# Fitting a nanobody to an alpha/beta hydrolase

How does a flexible loop grip a surface that is largely nonpolar, yet has backbone groups in need of hydrogen-bond partners? That is the problem at this site on an alpha/beta hydrolase from Pseudoroseomonas cervicalis, where helices flank a beta strand. The binder is a 124-residue nanobody. Nothing here is measured: both the structures and the score that judges each effect come from prediction.

Target sequence: MADYVAQARTALMQAGGPVVAIGHSLGALVAQRLLLEPRLRAAALLAPVPPEGLWLSSTRLALTDPALWAEAARMDAPPGSTPPELAPALFGAGMPVPLARDYAARLGGESRTALLEAQLPQPVPYGWLHGRPVLVLGAGEDRLIPEDAVRRCALWHGRHAEFLPGHGHLMMLEPGWPALADRLIAWLQALPG

Starting nanobody: QVQLQQSGGGLVQAGGSLRLSCAASGRTFSNPDSGWFRQAPGKEREFVGGIYGTGSITTYADSVRGRFTISRDDAKATVYLQMNSLKPEDTAVYYCATAPYYSPLSFGLYLLIWGQGTQVTVSS

Co-folded model of the target and the binder:
């Protein structure tokens, strides 16, 4: 986490003007840690890792779906390591199984240190402290980041969670991705300045 | 130190053409995703179009499809908006936006920056 945040902070400080961050999953956590940076004007958080981290959600997943938990814990493994039978769990019900398996075969290579740190509470400013516009957008069929975690993330920032029905965790890769794009464009259009 | 320098605006008669430029100065990742927005007087900001990936994927708002073309020159780190068959309703301030930082895979993180805006005025 610290290395990803430092890299993103360096890029942010090199920007010549106000920045809008758009982060997914762990990238949404990186964006949240930067909300006090003067250059960061707003953030869109897609299926976010919440400020309290994932330890509660991971414990629940380990008890309710150990096979999926084990695969999520192996995101640092090389691409192609995901068992094909678990691929549909990363996507919504509308995702064709062959396409889900194809994308799942490309997943992996995440930092193990970052994945472990993301289990724990992170130094994320409350909404009343940073005062930035934040969009919090969950996936309605996300099995990795549950609805309650997304709602707690939104509450932390003084916002309401919104959800895309029919989407799983990897919502940008699903045939329904235009709904995600439309919501992001609408939010960007509504930002002041 | 990444800044966007916009140019190419001005006054043009209806049916005319303009090309807007948005040049990134400083260090950027190659082929950053980029887009254009516009805001007409008394109206909400409107998405115009975007160019993504290696430049093979472009999108356009319905109001400009077939008339506007987005392109880029990677050697100059510049994104262009070619505006043809201009109408008075295309009168607006045009803003380019680019994402010079992108973190791939499961940590998808874009850091989007905007240019200062360029006035386009289309006279009847």
């Amino acid at each position: 986490m610290a290395d990803y945040v430092a890299q993103a902070r360096t890029a942010l400080m090199q920007a010549g003007g106000p920045v809008v961050a758009i982060g997914h999953s762990l990238g949404a956590l990186v964006a949240q840690r930067l909300l006090l940076e003067p250059r960061l004007r707003a953030a869109a958080l897609l299926a976010p890792v919440p400020p309290e981290g994932l330890w509660l959600s991971s414990t629940r997943l380990a008890l309710t779906d150990p096979a999926l938990w084990a695969e999520a814990a192996r995101m640092d493994a090389p691409p192609g390591s995901t068992p094909p039978e678990l691929a549909p769990a990363l996507f919504g019900a509308g995702m064709p199984v062959p396409l889900a398996r194809d994308y799942a075969a490309r997943l992996g290579g995440e930092s193990r240190t970052a994945l472990l740190e993301a289990q724990l509470p992170q130094p994320v400013p409350y909404g009343w402290l940073h005062g930035r516009p934040v969009l919090v957008l969950g996936a309605g069929e996300d099995r990795l980041i549950p609805e309650d975690a997304v709602r707690r993330c939104a509450l932390w920032h003084g916002r309401h969670a919104e959800f895309l029905p029919g989407h799983g965790h990897l919502m940008m890769l699903e045939p329904g991705w235009p709904a995600l794009a439309d919501r992001l464009i609408a939010w960007l259009q509504a930002l002041p300045g | 130190q990444v800044q966007l320098q916009q140019s190419g605006g001005g006054l043009v008669q209806a049916g005319g053409s303009l090309r807007l430029s948005c040049a990134a100065s400083g260090r950027t990742f190659s082929n950053p995703d980029s887009g254009w927005f516009r805001q007409a007087p008394g109206k909400e900001r409107e998405f115009v179009g975007g160019i993504y990936g290696t430049g093979s994927i472009t999108t356009y708002a319905d109001s400009v499809r077939g008339r506007f073309t987005i392109s880029r020159d990677d050697a100059k780190a510049t994104v262009y908006l070619q505006m043809n068959s201009l109408k008075p309703e295309d009168t607006a301030v045009y803003y380019c936006a680019t994402a010079p930082y992108y973190s791939p895979l499961s940590f998808g993180l874009y850091l989007l920056i905007w240019g200062q805006g360029t006035q386009v005025t289309v006279s009847s």

Residues are numbered sequentially along each chain, without an antibody numbering scheme. At the start, the binder's CDR3 loop runs along the target's strand, with G108, Y110 and L112 making backbone hydrogen bonds to target H24, I22 and V20. Binder framework residues F37 and F47 lie against a target helix bearing I185, L188 and Q189. Each round modifies the parent, the best design so far, which changes only when a variant surpasses it.

## 1. What does F107->W + L111->S do in CDR3?

Predicted affinity decreases sharply. In the parent, binder F107 rests on target Y4, while L111 covers target A11, V19 and A21. The variant has no reliable modelled pose. Serine is a poor cover for a nonpolar patch and tryptophan needs extra room, so either could be responsible.

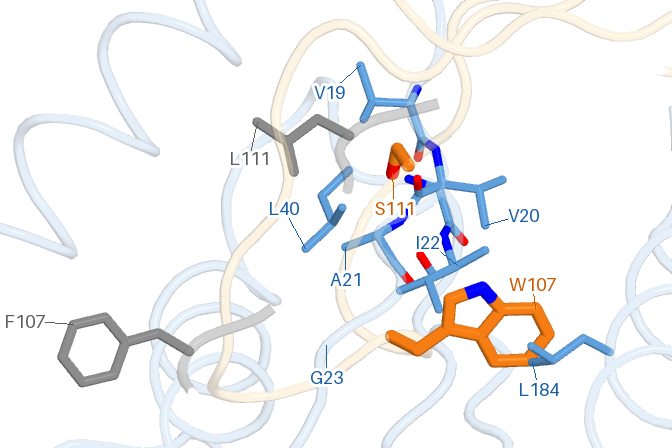
F107->W + L111->S overlaid on the parent's pose near target V19 to G23, with old side chains gray, new ones orange and target residues blue. Each close-up shows one of several predicted models, with close polar atoms joined by dashes; the discussion ignores those that don't recur across predictions.

## 2. How does R27->S + Y101->E + G108->A + L109->M fare?

The variant is inferior by the score. In CDR1, binder position 27 loses a faint contact with target Q14. In CDR3, E101 gives up the tyrosine's packing on target A8 and A11, although Y102 now reaches A11. Binder A108 keeps the backbone bond to target H24, and M109 spreads beyond target G27 and V30 to A8, G23 and A31. Placing a charge beside two alanines may cost more than methionine's reach returns.

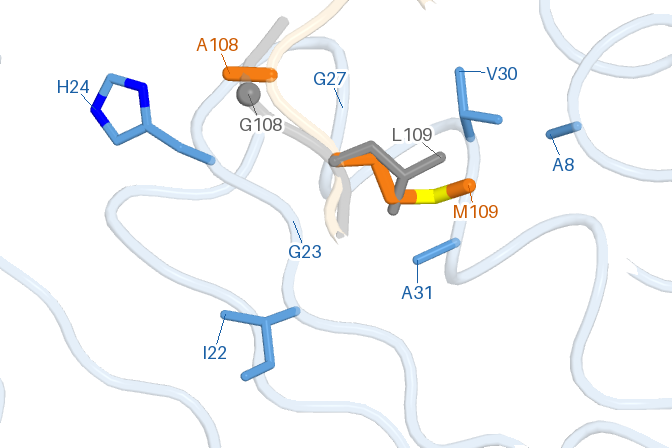
L109->M and G108->A beside target A8, H24, G27, V30 and A31.

## 3. What follows from L111->F + L112->I in CDR3?

Predicted affinity decreases. Binder F111 adds target A8 and L12 to the leucine's contacts, and I112 adds target I22 while keeping its hold on V20 and L188. Nearby, binder Y102 settles on target Q7, A8 and A11 as Y101 leaves A11. The extra contacts do not explain the decline, though this shuffle suggests that the loop must adjust to the new shapes.

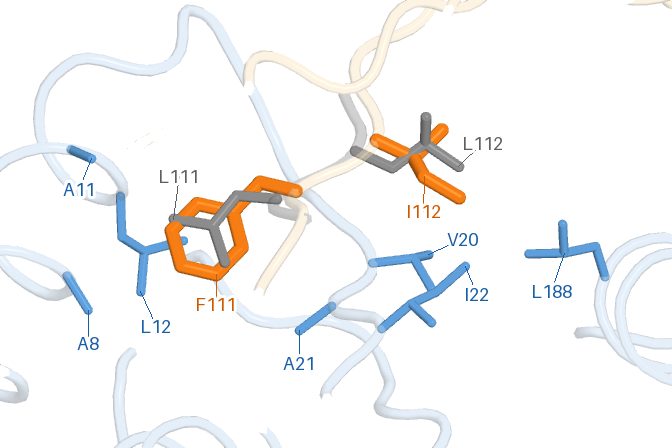
L111->F + L112->I among target A8, A11, L12, V20, I22 and L188.

## 4. Where does F107->G + Y110->F lead?

This CDR3 pair is inferior to the parent by the score. Binder G107 forms a backbone hydrogen bond to target H24 but has no ring to lay on Y4, which binder L105 now touches. F110 preserves the backbone bond to target I22. Lost packing and added flexibility at 107 are plausible costs, although the missing hydroxyl at 110 could also matter.

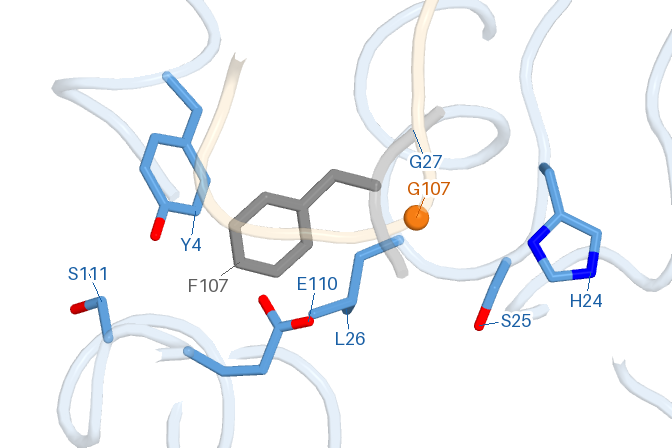
F107->G near target Y4, H24, L26 and G27.

## 5. What is the effect of T54->I + S103->R?

Predicted affinity increases, and the variant becomes the parent. Neither binder position, 54 in CDR2 or 103 in CDR3, touches the target consistently before or after. The contacts leave this gain unexplained; an influence on loop shape is only a possibility.

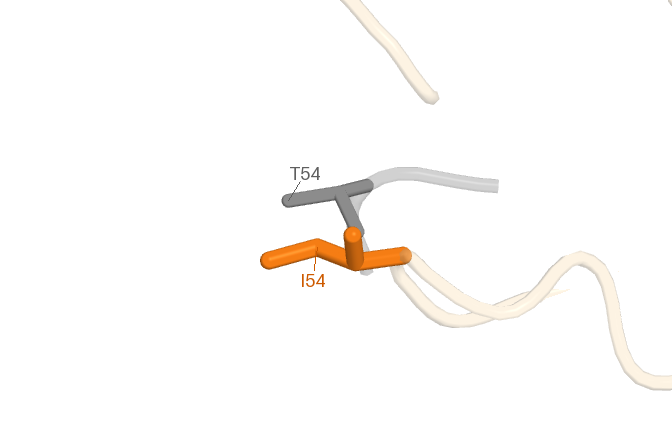
T54->I, with no target residue close enough to be drawn.

## 6. What happens with L105->F + L111->W?

The variant is far inferior by the score and cannot be placed on the target with confidence. In the parent's CDR3, L105 has no lasting target contact, whereas L111 sits on target A11, V19 and A21. Tryptophan may be too bulky for that space between helix and strand, but the new ring at 105 cannot be cleared of blame.

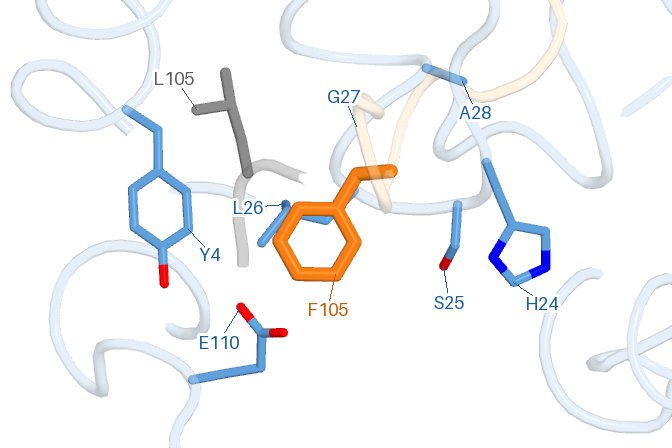
L105->F overlaid on the parent's pose near target Y4, H24, L26 and E110.

## 7. How does CDR3 respond to Y102->V + S106->R + F107->L + Y110->Q?

Predicted affinity increases, so all four substitutions pass into the new parent. Binder V102 meets target A8, where the tyrosine had no stable contact. S106 only grazed target E110, but R106 forms a salt bridge with it and a hydrogen bond to the backbone of target G109.

Binder L107 retains the phenylalanine's contacts with target Y4 and V30 and its backbone bond to G27, adding packing on L26 and G27. Q110 loses the ring's packing on target I22 but keeps the backbone bond, and L111 now reaches target L12. Charge pairing and closer nonpolar fit probably help, though no substitution can be credited alone.

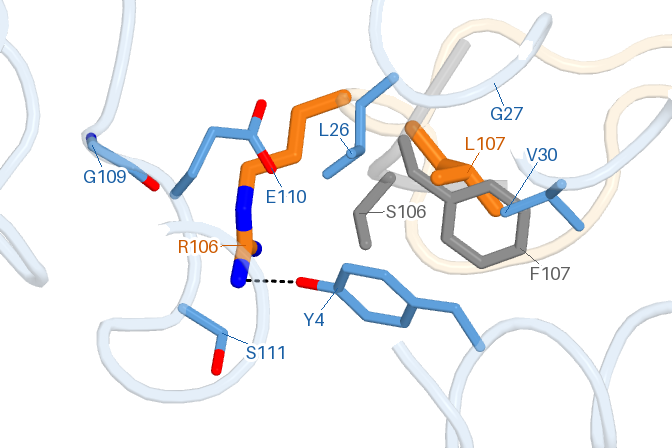
F107->L and S106->R beside target Y4, L26, G27, V30, G109 and E110.

## 8. What comes of L107->R + L109->S in CDR3?

Predicted affinity decreases steeply, and no dependable pose emerges. In the parent, binder L107 covers target Y4, L26 and G27, and both leucines touch V30. A charge and a small hydroxyl group favor water, so they are likely poor replacements on this largely nonpolar surface.

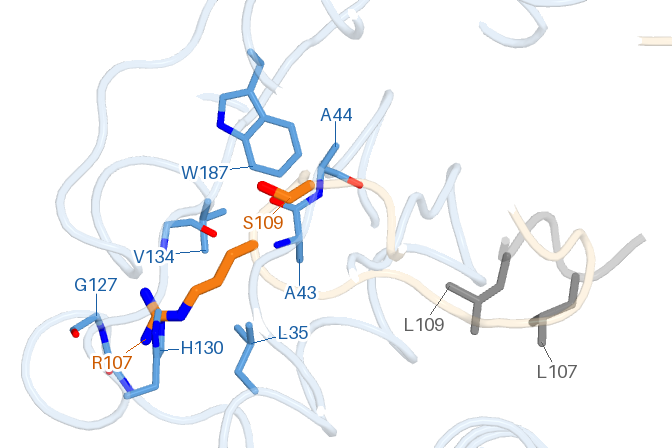
L107->R + L109->S overlaid on the parent's pose, with target L35, A43, A44, Y126 and W187 among the residues drawn.

## 9. How does I57->L + R103->I compare?

By the score, it is inferior. In CDR2, binder L57 leans on target W177 just as isoleucine did. In CDR3, I103 trades arginine's slight contact with target Q7 for packing on A8. Binder L109 gains target G27, while L111 loses target L12. These small exchanges offer no clear cause.

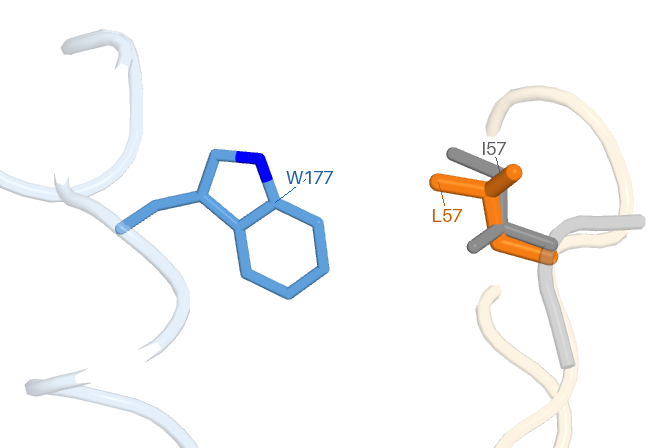
I57->L next to target W177.

## 10. What does R106->Q + L112->N bring to CDR3?

A large decrease in predicted affinity follows, with no trustworthy pose. Glutamine cannot reproduce the salt bridge from binder R106 to target E110. Asparagine is similar in size to binder L112, but puts a polar amide where leucine packed on target V20 and L188. Either loss could undermine the complex.

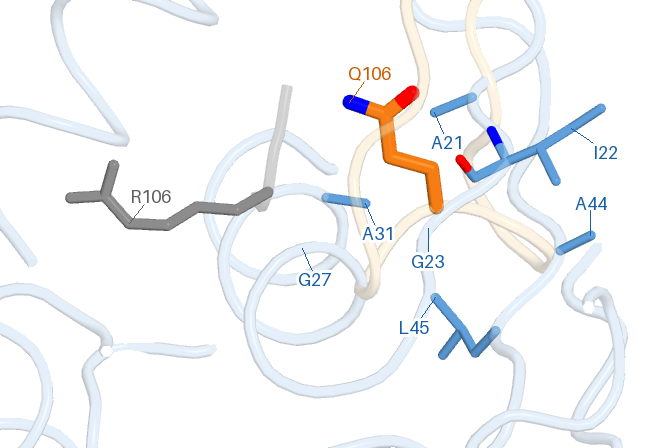
R106->Q overlaid on the parent's pose, with target A21, I22, G23, G27 and A31 drawn.

## 11. What is the result of P104->F + L111->S?

The parent is far superior by the score, and the variant's placement is uncertain. Binder P104 normally lies against target Y4, and its ring restricts the CDR3 backbone. L111 covers target A11, L12, V19 and A21. Serine at 111 also appeared in round 1, which strengthens the suspicion that this patch needs a hydrophobic partner, without proving it.

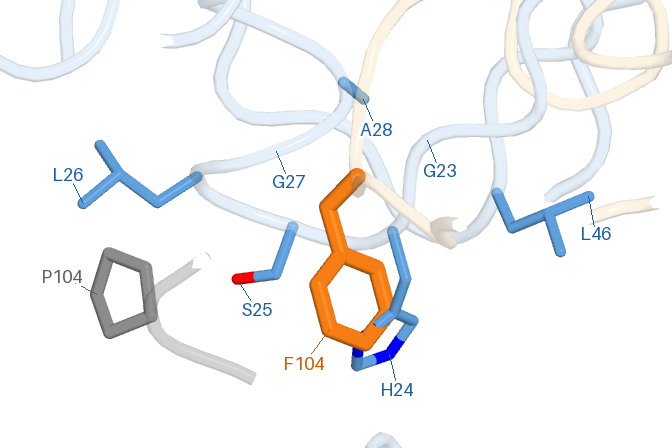
P104->F overlaid on the parent's pose near target G23 to A28.

## 12. How does Y52->R + L112->M turn out?

The variant is superior by the score and takes over as parent. In CDR2, binder Y52 only brushed target I185, whereas R52 packs on W177. Arginine's flat, charged tip is generally well suited to an aromatic face. In CDR3, M112 preserves the backbone bond to target V20 and the packing on V20 and L188, while L109 gains target G27. The W177 contact is an appealing explanation, but methionine's flexibility may contribute too.

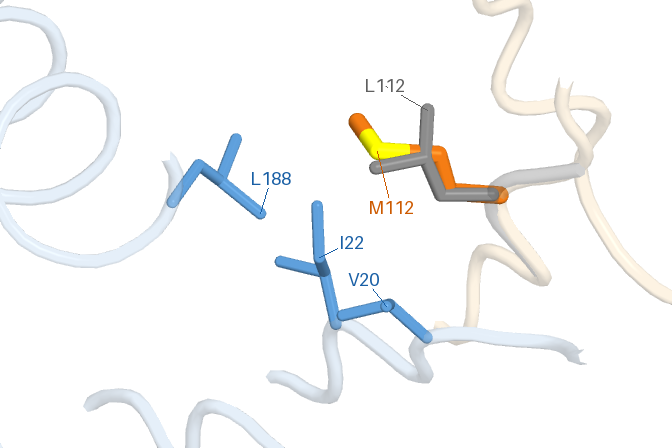
L112->M beside target V20, I22 and L188.

## 13. What happens to CDR3 with R106->S + G108->D + Q110->P + I113->T?

Predicted affinity decreases greatly, and the model finds no convincing pose. In this parent, binder R106 hydrogen-bonds to target Y4 and the G109 backbone, binder G108 and Q110 pair with target H24 and I22, and I113 skims target A15, P18 and V19. Proline lacks the backbone NH used in strand pairing, and aspartate adds bulk and charge where glycine had neither. Both are likely culprits, alongside the loss of arginine.

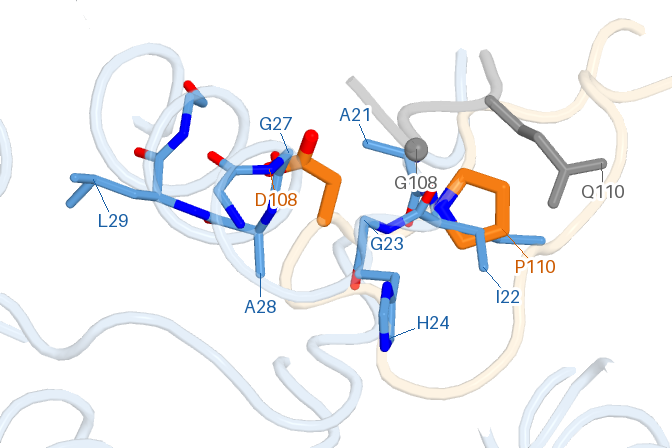
Q110->P and G108->D overlaid on the parent's pose near target I22, G23, H24 and G27.

## 14. Where does V102->Y + R103->Q + L109->Q + Q110->F leave the design?

It is far inferior by the score, with its position on the target unresolved. In the parent's CDR3, V102 touches target A8, R103 grazes Q7, L109 covers G27 and V30, and Q110 bonds to the I22 backbone. Binder Y102 and F110 have both appeared in well-defined poses, so suspicion falls mainly on polar Q109 facing a nonpolar patch.

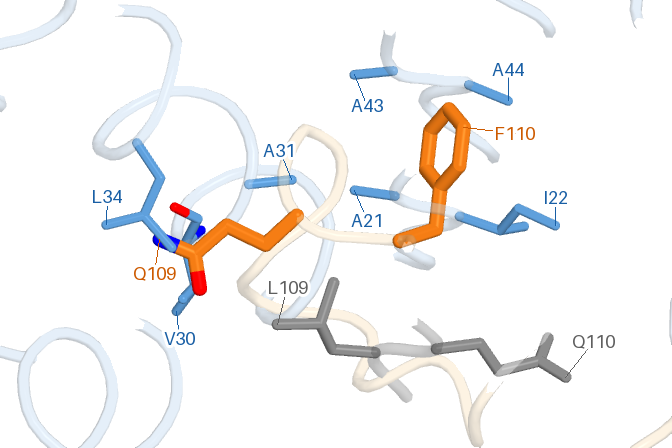
L109->Q and Q110->F overlaid on the parent's pose near target A21, I22, V30, A31 and L34.

## 15. What does R106->A + L109->F + Q110->Y + M112->L do?

Predicted affinity decreases markedly with this CDR3 set. Binder A106 loses arginine's hydrogen bonds, only grazing target G108 and E110. F109 extends to target A8, A21, A31 and L34, while Y110 and L112 keep the strand pairing and Y110 packs on target I22.

Elsewhere, binder V102 shifts from target A8 to A11, P104 leaves Y4, and L111 leaves V19. Binder R45 also approaches the like-charged target R41. The large ring may be displacing its neighbors just as the loop loses a polar anchor.

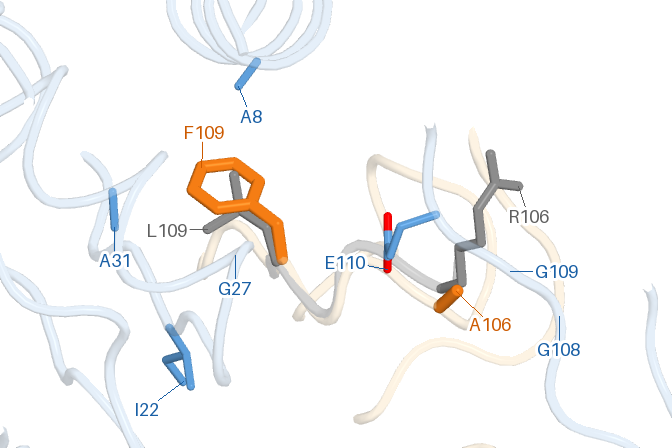
L109->F and R106->A near target A8, I22, G27, A31, G109 and E110.

## 16. And R106->L + L107->G + L109->F + M112->L?

This CDR3 variant is also far inferior by the score. Binder L106 exchanges hydrogen bonds for packing on target M75 and L170. G107 keeps the backbone bond to target G27 but loses the leucine's packing, and L112 matches methionine's contacts. F109 again spreads out, V102 again shifts to target A11, and P104 leaves target Y4, which R103 now touches. Binder R45 loses its bond to the target L191 backbone. The recurring shifts point toward F109 or the removal of R106, without separating them.

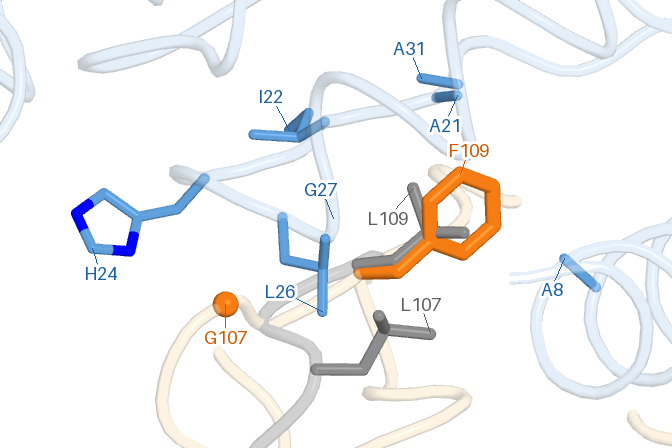
L109->F and L107->G beside target A8, A21, H24, L26, G27 and A31.

## 17. How does R52->L + I57->V + L107->S + L111->I fare?

Predicted affinity decreases. In CDR2, binder L52 and V57 both stay on target W177. In CDR3, S107 loses all steady target contact, and I111 keeps target L12, V19 and A21 but misses A11. Binder P104 and R106 let go of target Y4, although R103 reaches it and V102 gains target Q7. Weaker packing around Y4 is a reasonable, unproven explanation.

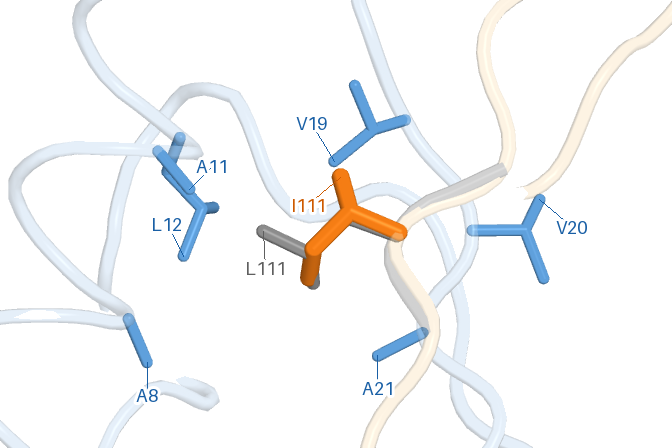
L111->I among target A8, A11, L12, V19 and A21.

## The resulting design

The best design is the round 12 variant, far superior to the start by the score and with a confidently predicted interface. It carries Y52->R + T54->I + Y102->V + S103->R + S106->R + F107->L + Y110->Q + L112->M.

Final nanobody: QVQLQQSGGGLVQAGGSLRLSCAASGRTFSNPDSGWFRQAPGKEREFVGGIRGIGSITTYADSVRGRFTISRDDAKATVYLQMNSLKPEDTAVYYCATAPYVRPLRLGLQLMIWGQGTQVTVSS

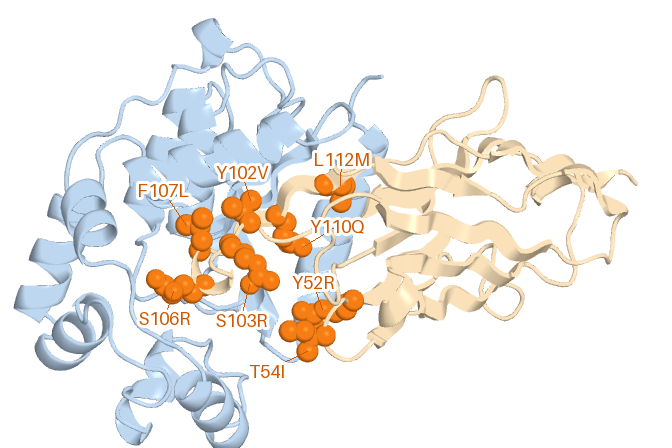
The final complex, with the target pale blue, the binder pale orange and side chains that differ from the start as orange spheres.

## What does this target want from a binder?

Because substitutions always came in groups, single-position preferences are inferences. The predictions favor a CDR3 that pairs with the target's backbone through binder positions 107, 108, 110 and 112. Glycine suits 108, and several side chains preserve the bond at 110.

Around that pairing, they favor medium-sized hydrophobic side chains: binder L107 on target Y4 and L26, L109 on G27 and V30, L111 on A11, L12, V19 and A21, and methionine or leucine at 112 on V20 and L188. Binder V102 and P104 cover target A8 and Y4. Arginine is preferred at 106, where it can hydrogen-bond near target G109. Outside CDR3, binder R52 and I57 meet target W177, while framework F37, R45 and F47 hold the target's last helix.

The predictions argue against polar side chains at binder 107, 109, 111 and 112, aromatic rings at 109 and 111, and proline in the paired strand. They also caution against simply adding contacts, since several variants whose side chains touch more of the target are inferior by the score.